Biochemist: The target is a DUF2493 domain-containing protein from Cytophagales: MKVAVIGSRTFSDYELLKDTLRCIHITEIVSGGDTGADKLAEQYSEEKSIPLQIIPHTEHPETSNASRTYNIITAAQLVVAFWDGKSPGTGDLLKYARQKEKKILLKYF

The starting antibody Fv, numbered sequentially along each chain, is: VH: QVQLQQPGAELVKPGASVKLSCKASGYIDDSDAINWVKQRPGQGLEWIGNIYLGNGRTHYNEKFKNKATLTVDTSSSTAYMQLSSLTSDDSAVYYCANREEGRDYWGQGTLVTVSA VL: DIVMTQAAPSVPVTPGESVSISCRSSKSHTKNYYVAYRYWFLQRPGQSPQLLIYRTDKRASGVPDRFSGSGSGTAFTLRISRVEAEDVGVYYCLQRLGGLATFGAGTKLELK

Folding the sequences together gives this model.
């Protein structure tokens, strides 16, 4: 299963991320390359030898932000989110995932 | 602590197959992979591939795709590598290894000798 | 196909000196945006390989702090400050990219 890991930049609970992801048969991870949940996904990917693809923020935000959101969400069969309920970047990605009827596993913290 | 137990040596004939074992003692998570590495005498390390203990999913170095077959027996926490159509080029030490948080574990290696 | 190049096949050293061992990959993080994970291993004579550095610059558990890693792009380096006699062996770099791994050819550290 190809999984997108998204979340708030303030997320730091690696044990919660490990416990969540270990229950999923993951073939590949996609993330945005930010701090917080994205960096913990990189740690998990290295420890488990799971390929990780980063879709970074672009230097051309107008068209590239829509493209980035599209690429993260459409690359995955499941979206796993670690969200403080407040961060707007994660909120925007979750909104788009719901619009595209993606399966979502959301962990508030 | 994880320990990976491998037989010390295997003597096999050209053209035969051999199945090498790597038994994990201690806890290994189903999400963890066992890696296999070849080293010919006096030569460097070559990554062969890996296998996940929980579901048997594999990755192979293309060079070894038609030489090596990786399998697992999850009930005994044992990974296997079968080498087919053996030639003298297959004479080497074969290691298994597991990567965990901040460390790795290596077996002692199995010396495979392909001799007529 | 990724090629990992360790330019020096051997490096002579006197105990107490500092040394750097270099590795270069033929492919950096490409258009597919896959993360490359980079490692250093030591194989002492007659022993299995041992992880020294993972994720470019993180020391494995139990590795002395005189070992350090650095790098960016296609190039990365292992530094050993104040080399000791037990550091003799062959040092291998490894890159994991896209589920596949590739070792360098090795650099032998030898006492003068």
């Amino acid at each position: 299963m190809k999984v997108a890991v998204i979340g708030s930049r303030t997320f730091s609970d690696y044990e919660l991320l490990k416990d969540t992801l270990r229950c999923i048969h993951i073939t590949e991870i996609v993330s945005g390359g930010d701090t917080g949940a994205d960096k913990l996904a990189e740690q998990y990917s290295e420890e488990k030898s799971i390929p990780l693809q980063i879709i970074p923020h672009t230097e051309h935000p107008e068209t590239s932000n829509a493209s980035r959101t599209y690429n993260i969400i459409t690359a995955a069969q499941l979206v796993v989110a670690f969200w403080d309920g407040k961060s707007p970047g994660t909120g925007d990605l979750l909104k788009y995932a719901r619009q595209k009827e993606k399966k979502i596993l959301l962990k508030y913290f | 602590q994880v320990q990976l137990q491998q037989p010390g040596a295997e003597l096999v004939k050209p053209g035969a197959s051999v199945k090498l074992s790597c038994k994990a003692s201690g806890y290994i998570d189903d999400s963890d992979a066992i890696n296999w590495v070849k080293q010919r005498p006096g030569q460097g390390l070559e990554w062969i591939g890996n296998i996940y203990l929980g579901n048997g999913r594999t990755h192979y170095n293309e060079k070894f795709k038609n030489k090596a077959t990786l399998t697992v027996d999850t009930s005994s926490s044992t990974a296997y590598m079968q080498l087919s159509s053996l030639t003298s080029d297959d004479s080497a030490v074969y290691y298994c290894a597991n990567r965990e948080e901040g460390r790795d574990y290596w077996g002692q290696g199995t010396l495979v000798t392909v001799s007529a | 196909d990724i090629v990992m190049t360790q330019a020096a096949p051997s490096v002579p050293v006197t105990p107490g000196e500092s040394v750097s061992i270099s590795c270069r990959s033929s492919k950096s993080h490409t258009k597919n945006y896959y993360v490359a994970y980079r490692y250093w291993f030591l194989q002492r004579p007659g022993q299995s390989p041992q992880l020294l550095i993972y994720r470019t610059d993180k020391r494995a558990s139990g590795v002395p702090d005189r070992f350090s890693g650095s790098g960016s792009g296609t190039a990365f380096t292992l530094r050993i400050s104040r080399v000791e006699a037990e550091d003799v062996g062959v040092y291998y770099c490894l890159q994991r990219l896209g589920g596949l791994a590739t070792f360098g050819a090795g650099t032998k550290l030898e006492l003068k």

Where do they meet?

Structural biologist: I label antibody residues VH or VL; all others are the target's. VH faces the charged helical residues Lys18, Arg22, Glu46 and Lys48, and loop residues His25 and Thr27. VL covers Ser45, Glu46 and Ser49, and its CDR-L1 runs along the Leu52–Ile54 strand. All structures and outcomes here are computed, with no experimental confirmation.

Biochemist: Is predicted binding preserved, improved or reduced following VH Tyr52→Leu/VL Tyr54→Glu?

Structural biologist: Greatly reduced, with no reliable pose. VH Tyr52 hydrogen-bonds to the backbone of Lys48 and Ser49, which leucine's side chain cannot do. VL Tyr54 only grazes Glu46, but a glutamate there might repel it. Either substitution could be responsible.

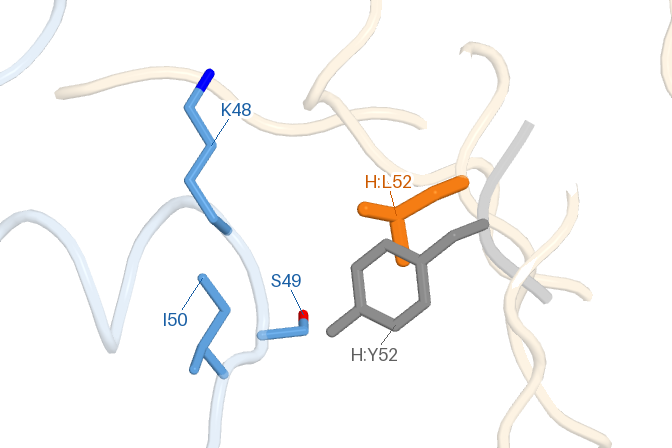
VH Tyr52→Leu beside Lys48, Ser49 and Ile50, with the old side chain gray, the new one orange and target residues blue. In every panel, a dashed line is a polar contact in that particular model; the text follows the consensus of the predictions, so the two can differ.

Biochemist: Give me a call on VL Asn32→Lys/VL Tyr39→Lys: keep, cut or indifferent?

Structural biologist: Cut; predicted binding worsens sharply. VL Lys32 loses a backbone hydrogen bond to Gln53. VL Tyr39 both hydrogen-bonds to Glu46 and packs against it, whereas lysine offers a salt bridge. Charge pairing may be a poor substitute for that ring.

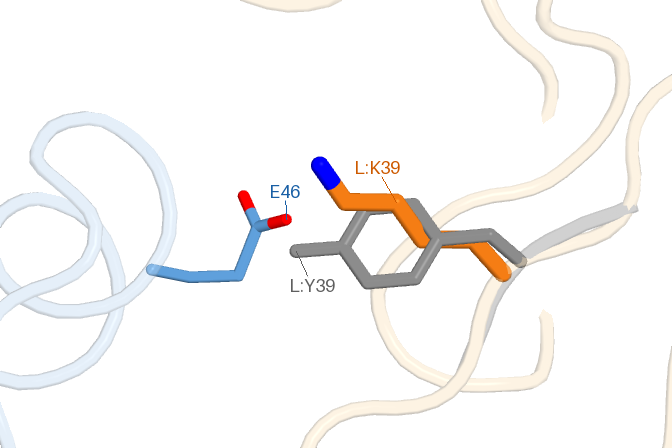
VL Tyr39→Lys beside Glu46.

Biochemist: Is VH Arg99→Ser/VL Tyr39→His predicted to improve on the running best?

Structural biologist: No, it is a long step backward, and no convincing complex forms. Both original residues hold Glu46. Serine cannot make the salt bridge of VH Arg99, and histidine is shorter than tyrosine, so that glutamate probably loses its support.

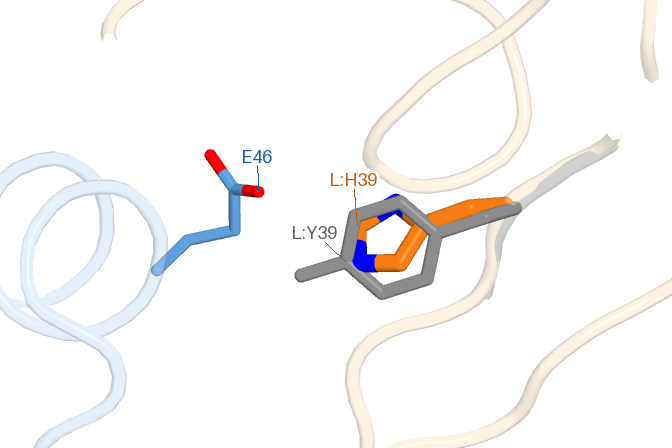
VL Tyr39→His, overlaid on the earlier design's pose, beside Glu46.

Biochemist: Does VH Arg57→Tyr/VL Arg96→Thr cost us anything?

Structural biologist: Yes, much of the predicted binding is lost. VH Tyr57 still rests against Thr27 but lacks arginine's hydrogen bond to its backbone. VL Thr96 loses the contact with Ser49. Arginine's reach may matter at either position.

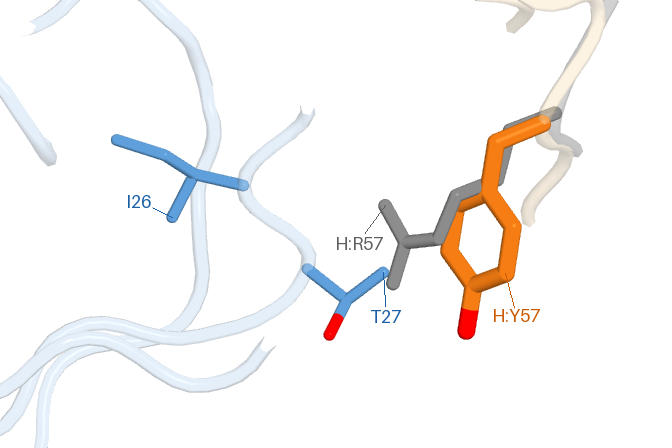
VH Arg57→Tyr beside Ile26 and Thr27.

Biochemist: Classify predicted binding with VL Tyr33→Asn/VL Gly98→Ile as increased, decreased or unchanged.

Structural biologist: Increased, making this the running best. VL Asn33 keeps the backbone-to-backbone hydrogen bond with Ile54 while giving up tyrosine's packing on Pro56. VL Ile98, like glycine, just brushes Pro51, and VH Arg57 loses its bond to Thr27. These contacts do not explain the gain.

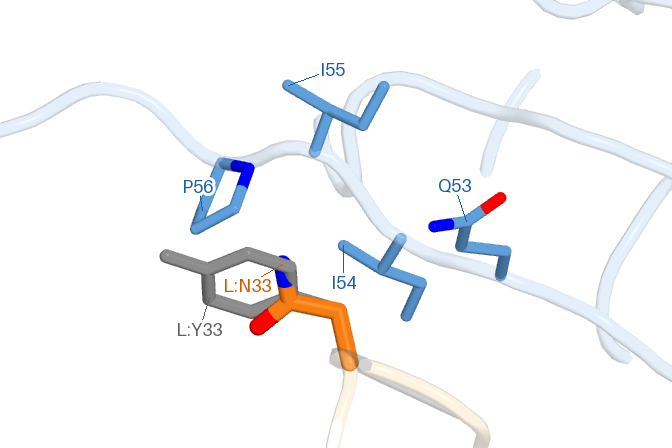
VL Tyr33→Asn beside Gln53, Ile54, Ile55 and Pro56.

Biochemist: How would you characterise the impact of VL Tyr37→Phe/VL Ile98→Gln on the bound state?

Structural biologist: It is predicted to be stabilised, so both carry forward into the running best. Without the hydroxyl, VL Phe37 loses hydrogen bonds to Ser45 and the Glu42 backbone, but still packs on Ser45 and Glu46 and adds Leu52. A nonpolar ring may suit that leucine better. VL Gln98 remains marginal at Pro51, though I cannot separate their effects.

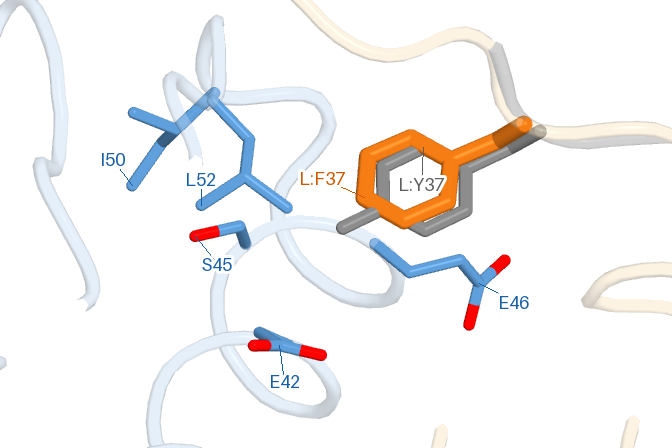
VL Tyr37→Phe beside Glu42, Ser45, Glu46, Ile50 and Leu52.

Biochemist: What happens to predicted binding following VH Asn55→His/VL Gly99→Tyr?

Structural biologist: It is preserved, and the running best stands. VH His55 stays against His25 but loses the hydrogen bond. Where glycine hardly reached the target, VL Tyr99 packs on Pro51 and bonds to the Thr27 backbone, while VL Arg96 loses a bond to Ser49. Gains and losses may cancel.

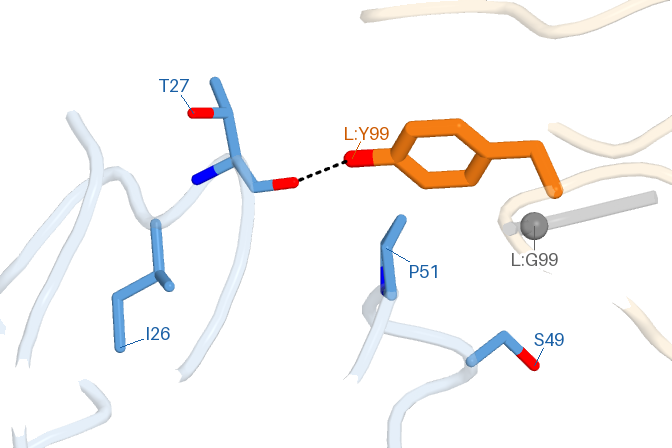
VL Gly99→Tyr beside Ile26, Thr27, Ser49 and Pro51.

Biochemist: Keep, cut or indifferent on VL Asn32→Ser/VL Tyr34→Met?

Structural biologist: Indifferent; predicted binding is flat, so neither carries forward. VL position 32 now only skims Gln53 with either residue. VL Met34 loses tyrosine's hydrogen bond to Glu28 but still covers Glu28, Pro51 and Gln53, and adds Leu52. Packing seems more important here than the hydroxyl.

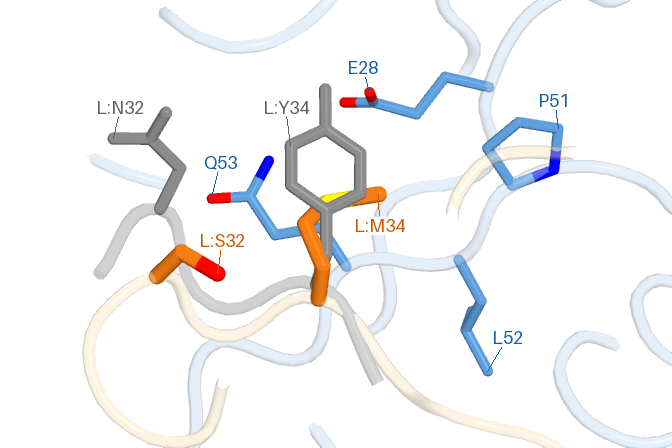
VL Asn32→Ser/VL Tyr34→Met beside Glu28, Pro51, Leu52 and Gln53.

Biochemist: Would VL Asn33→Phe/VL Tyr39→Asn be a predicted improvement?

Structural biologist: No, a large step backward. VL Phe33 keeps the Ile54 bond and adds packing on Gln53, Ile55 and Pro56. VL Asn39 still hydrogen-bonds to Glu46 but no longer packs against it. Losing that cover may outweigh the added contacts, or bulk at VL position 33 may itself be unhelpful.

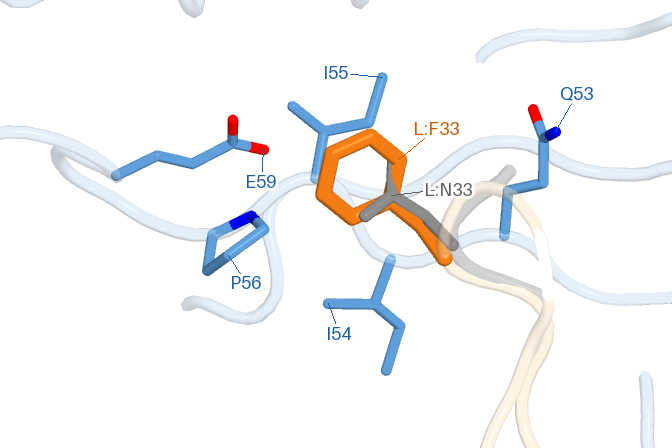
VL Asn33→Phe beside Gln53, Ile54, Ile55, Pro56 and Glu59.

Biochemist: Is there a cost to VH Asn55→His/VL Tyr39→Asn?

Structural biologist: Yes, predicted binding falls. Again VH His55 loses the His25 hydrogen bond, and VL Asn39 bonds to Glu46 without packing. Since VH His55 was tolerated in another pairing, I suspect the missing tyrosine ring.

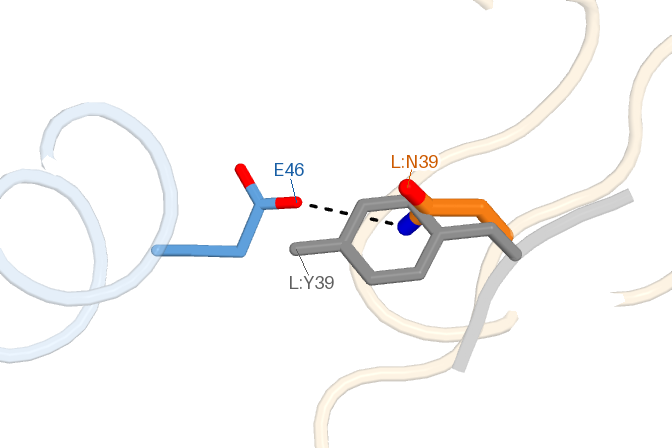
VL Tyr39→Asn beside Glu46.

Biochemist: Classify the effect of VL Asn33→Ile/VL Gln98→Tyr.

Structural biologist: Predicted binding is decreased. VL Ile33 retains the Ile54 backbone bond and adds packing on Gln53, while VL Tyr98, like glutamine, scarcely meets Pro51. The contacts offer no clear cause.

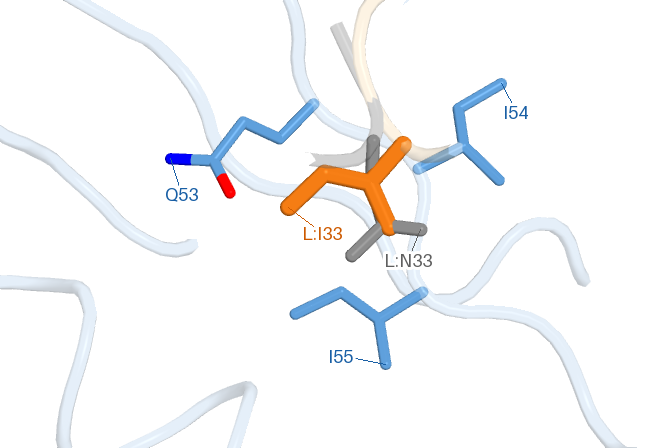
VL Asn33→Ile beside Gln53, Ile54 and Ile55.

Biochemist: What does VH Tyr52→Phe/VH Glu101→Lys do to the bound state?

Structural biologist: It is strongly destabilised in the prediction. VH Phe52 packs on Lys48 and Ser49 but has no hydroxyl for their backbone. VH Glu101 sits near the like charges of Glu15 and Glu47, yet forms a salt bridge with Lys18. Lysine trades that bridge for likely repulsion from Lys18. Both changes plausibly hurt.

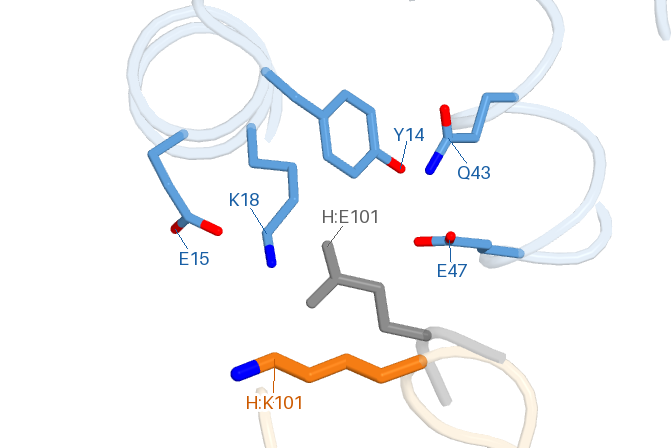
VH Glu101→Lys beside Tyr14, Glu15, Lys18, Gln43 and Glu47.

Biochemist: Is predicted binding preserved, improved or reduced with VH Arg57→Glu/VL Arg96→Ile?

Structural biologist: Reduced. In the running best, VH Arg57 bonds to the Ile26 backbone and lies against Thr27; glutamate merely grazes His25. VL Ile96 gives up the hydrogen bond and packing at Ser49. Neither replacement can donate a side-chain hydrogen bond as arginine does, which may explain the loss.

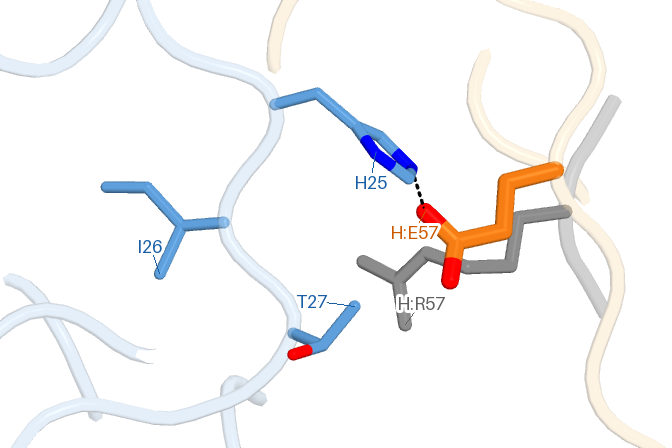
VH Arg57→Glu beside His25, Ile26 and Thr27.

Biochemist: Your call on VL Val35→Asn/VL Gly99→Leu?

Structural biologist: Cut; predicted binding is far worse, and the pose becomes uncertain. VL Val35 pairs backbones with Leu52 and packs on Ile54, a nonpolar setting ill suited to asparagine. VL Gly99 barely meets Ser49 and Pro51, and tyrosine was tolerated there, so I suspect the valine's loss more.

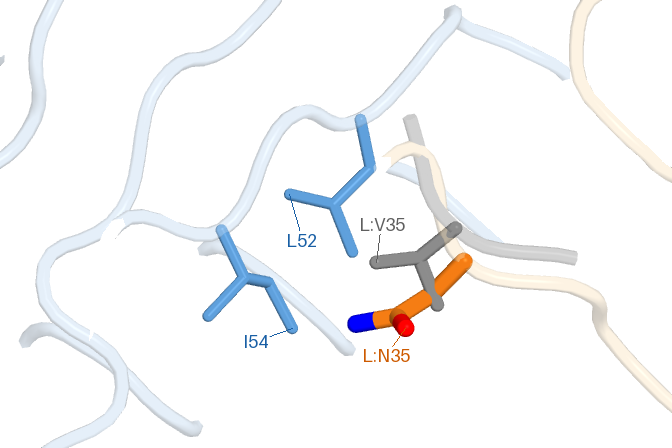
VL Val35→Asn beside Leu52 and Ile54.

Biochemist: Is VH Arg57→His/VL Gly99→Asp predicted to beat the running best?

Structural biologist: No, it is a step backward. VH His57 loses Ile26 and Thr27 and finds no lasting contact, perhaps for lack of reach. VL Asp99 only brushes Pro51, and VL Arg96 loses its Ser49 hydrogen bond.

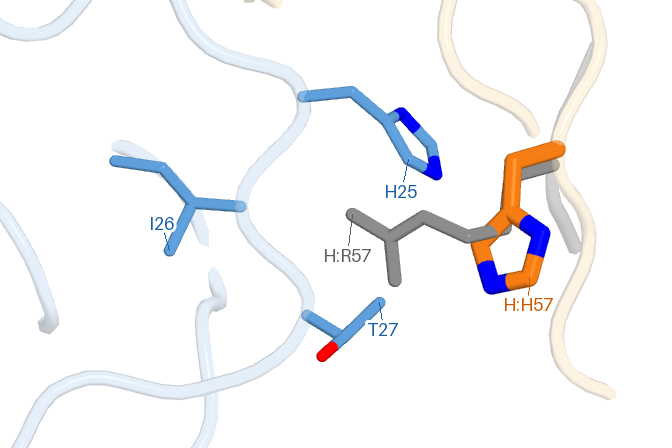
VH Arg57→His beside His25, Ile26 and Thr27.

Biochemist: Which design is best overall?

Structural biologist: The one carrying VL Tyr33→Asn/VL Tyr37→Phe/VL Gly98→Gln. It is predicted to bind better than the start, with a confidently modelled interface: VH: QVQLQQPGAELVKPGASVKLSCKASGYIDDSDAINWVKQRPGQGLEWIGNIYLGNGRTHYNEKFKNKATLTVDTSSSTAYMQLSSLTSDDSAVYYCANREEGRDYWGQGTLVTVSA VL: DIVMTQAAPSVPVTPGESVSISCRSSKSHTKNNYVAFRYWFLQRPGQSPQLLIYRTDKRASGVPDRFSGSGSGTAFTLRISRVEAEDVGVYYCLQRLQGLATFGAGTKLELK

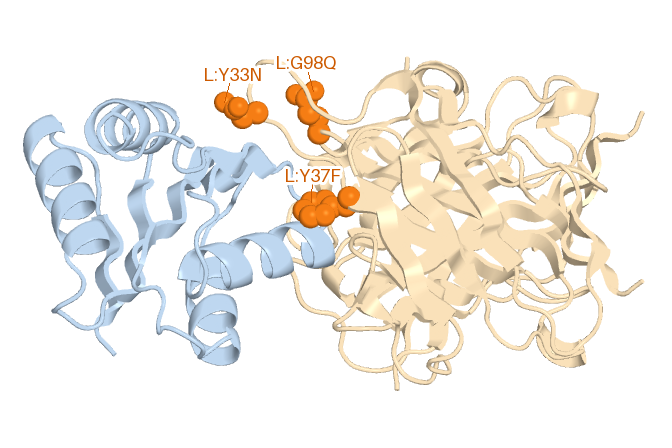
The whole final complex, with the target pale blue, the antibody pale orange and side chains that differ from the start as orange spheres.

Biochemist: So what does this target want?

Structural biologist: Substitutions came in pairs, so individual roles are inferred. The predictions favor holding Glu46 with VH Arg99 and the ring and hydroxyl of VL Tyr39. Along the strand, they favor backbone pairing through VL Asn33 and nonpolar VL Val35, with VL Phe37 against Leu52 and tyrosine or methionine at VL position 34.

They also favor long hydrogen-bond donors for the loops: VH Tyr52 at the Lys48–Ser49 backbone, VH Arg57 at Ile26 and VL Arg96 at Ser49. Acidic VH Asp29, VH Asp32 and VH Glu101 complement Arg22, Lys48 and Lys18, though the aspartates are untested.

They argue against replacing VL Tyr39, removing those donors, making VL position 35 polar or putting a positive charge beside Lys18. Extra hydrophobic contact at VL position 33 brings no evident reward.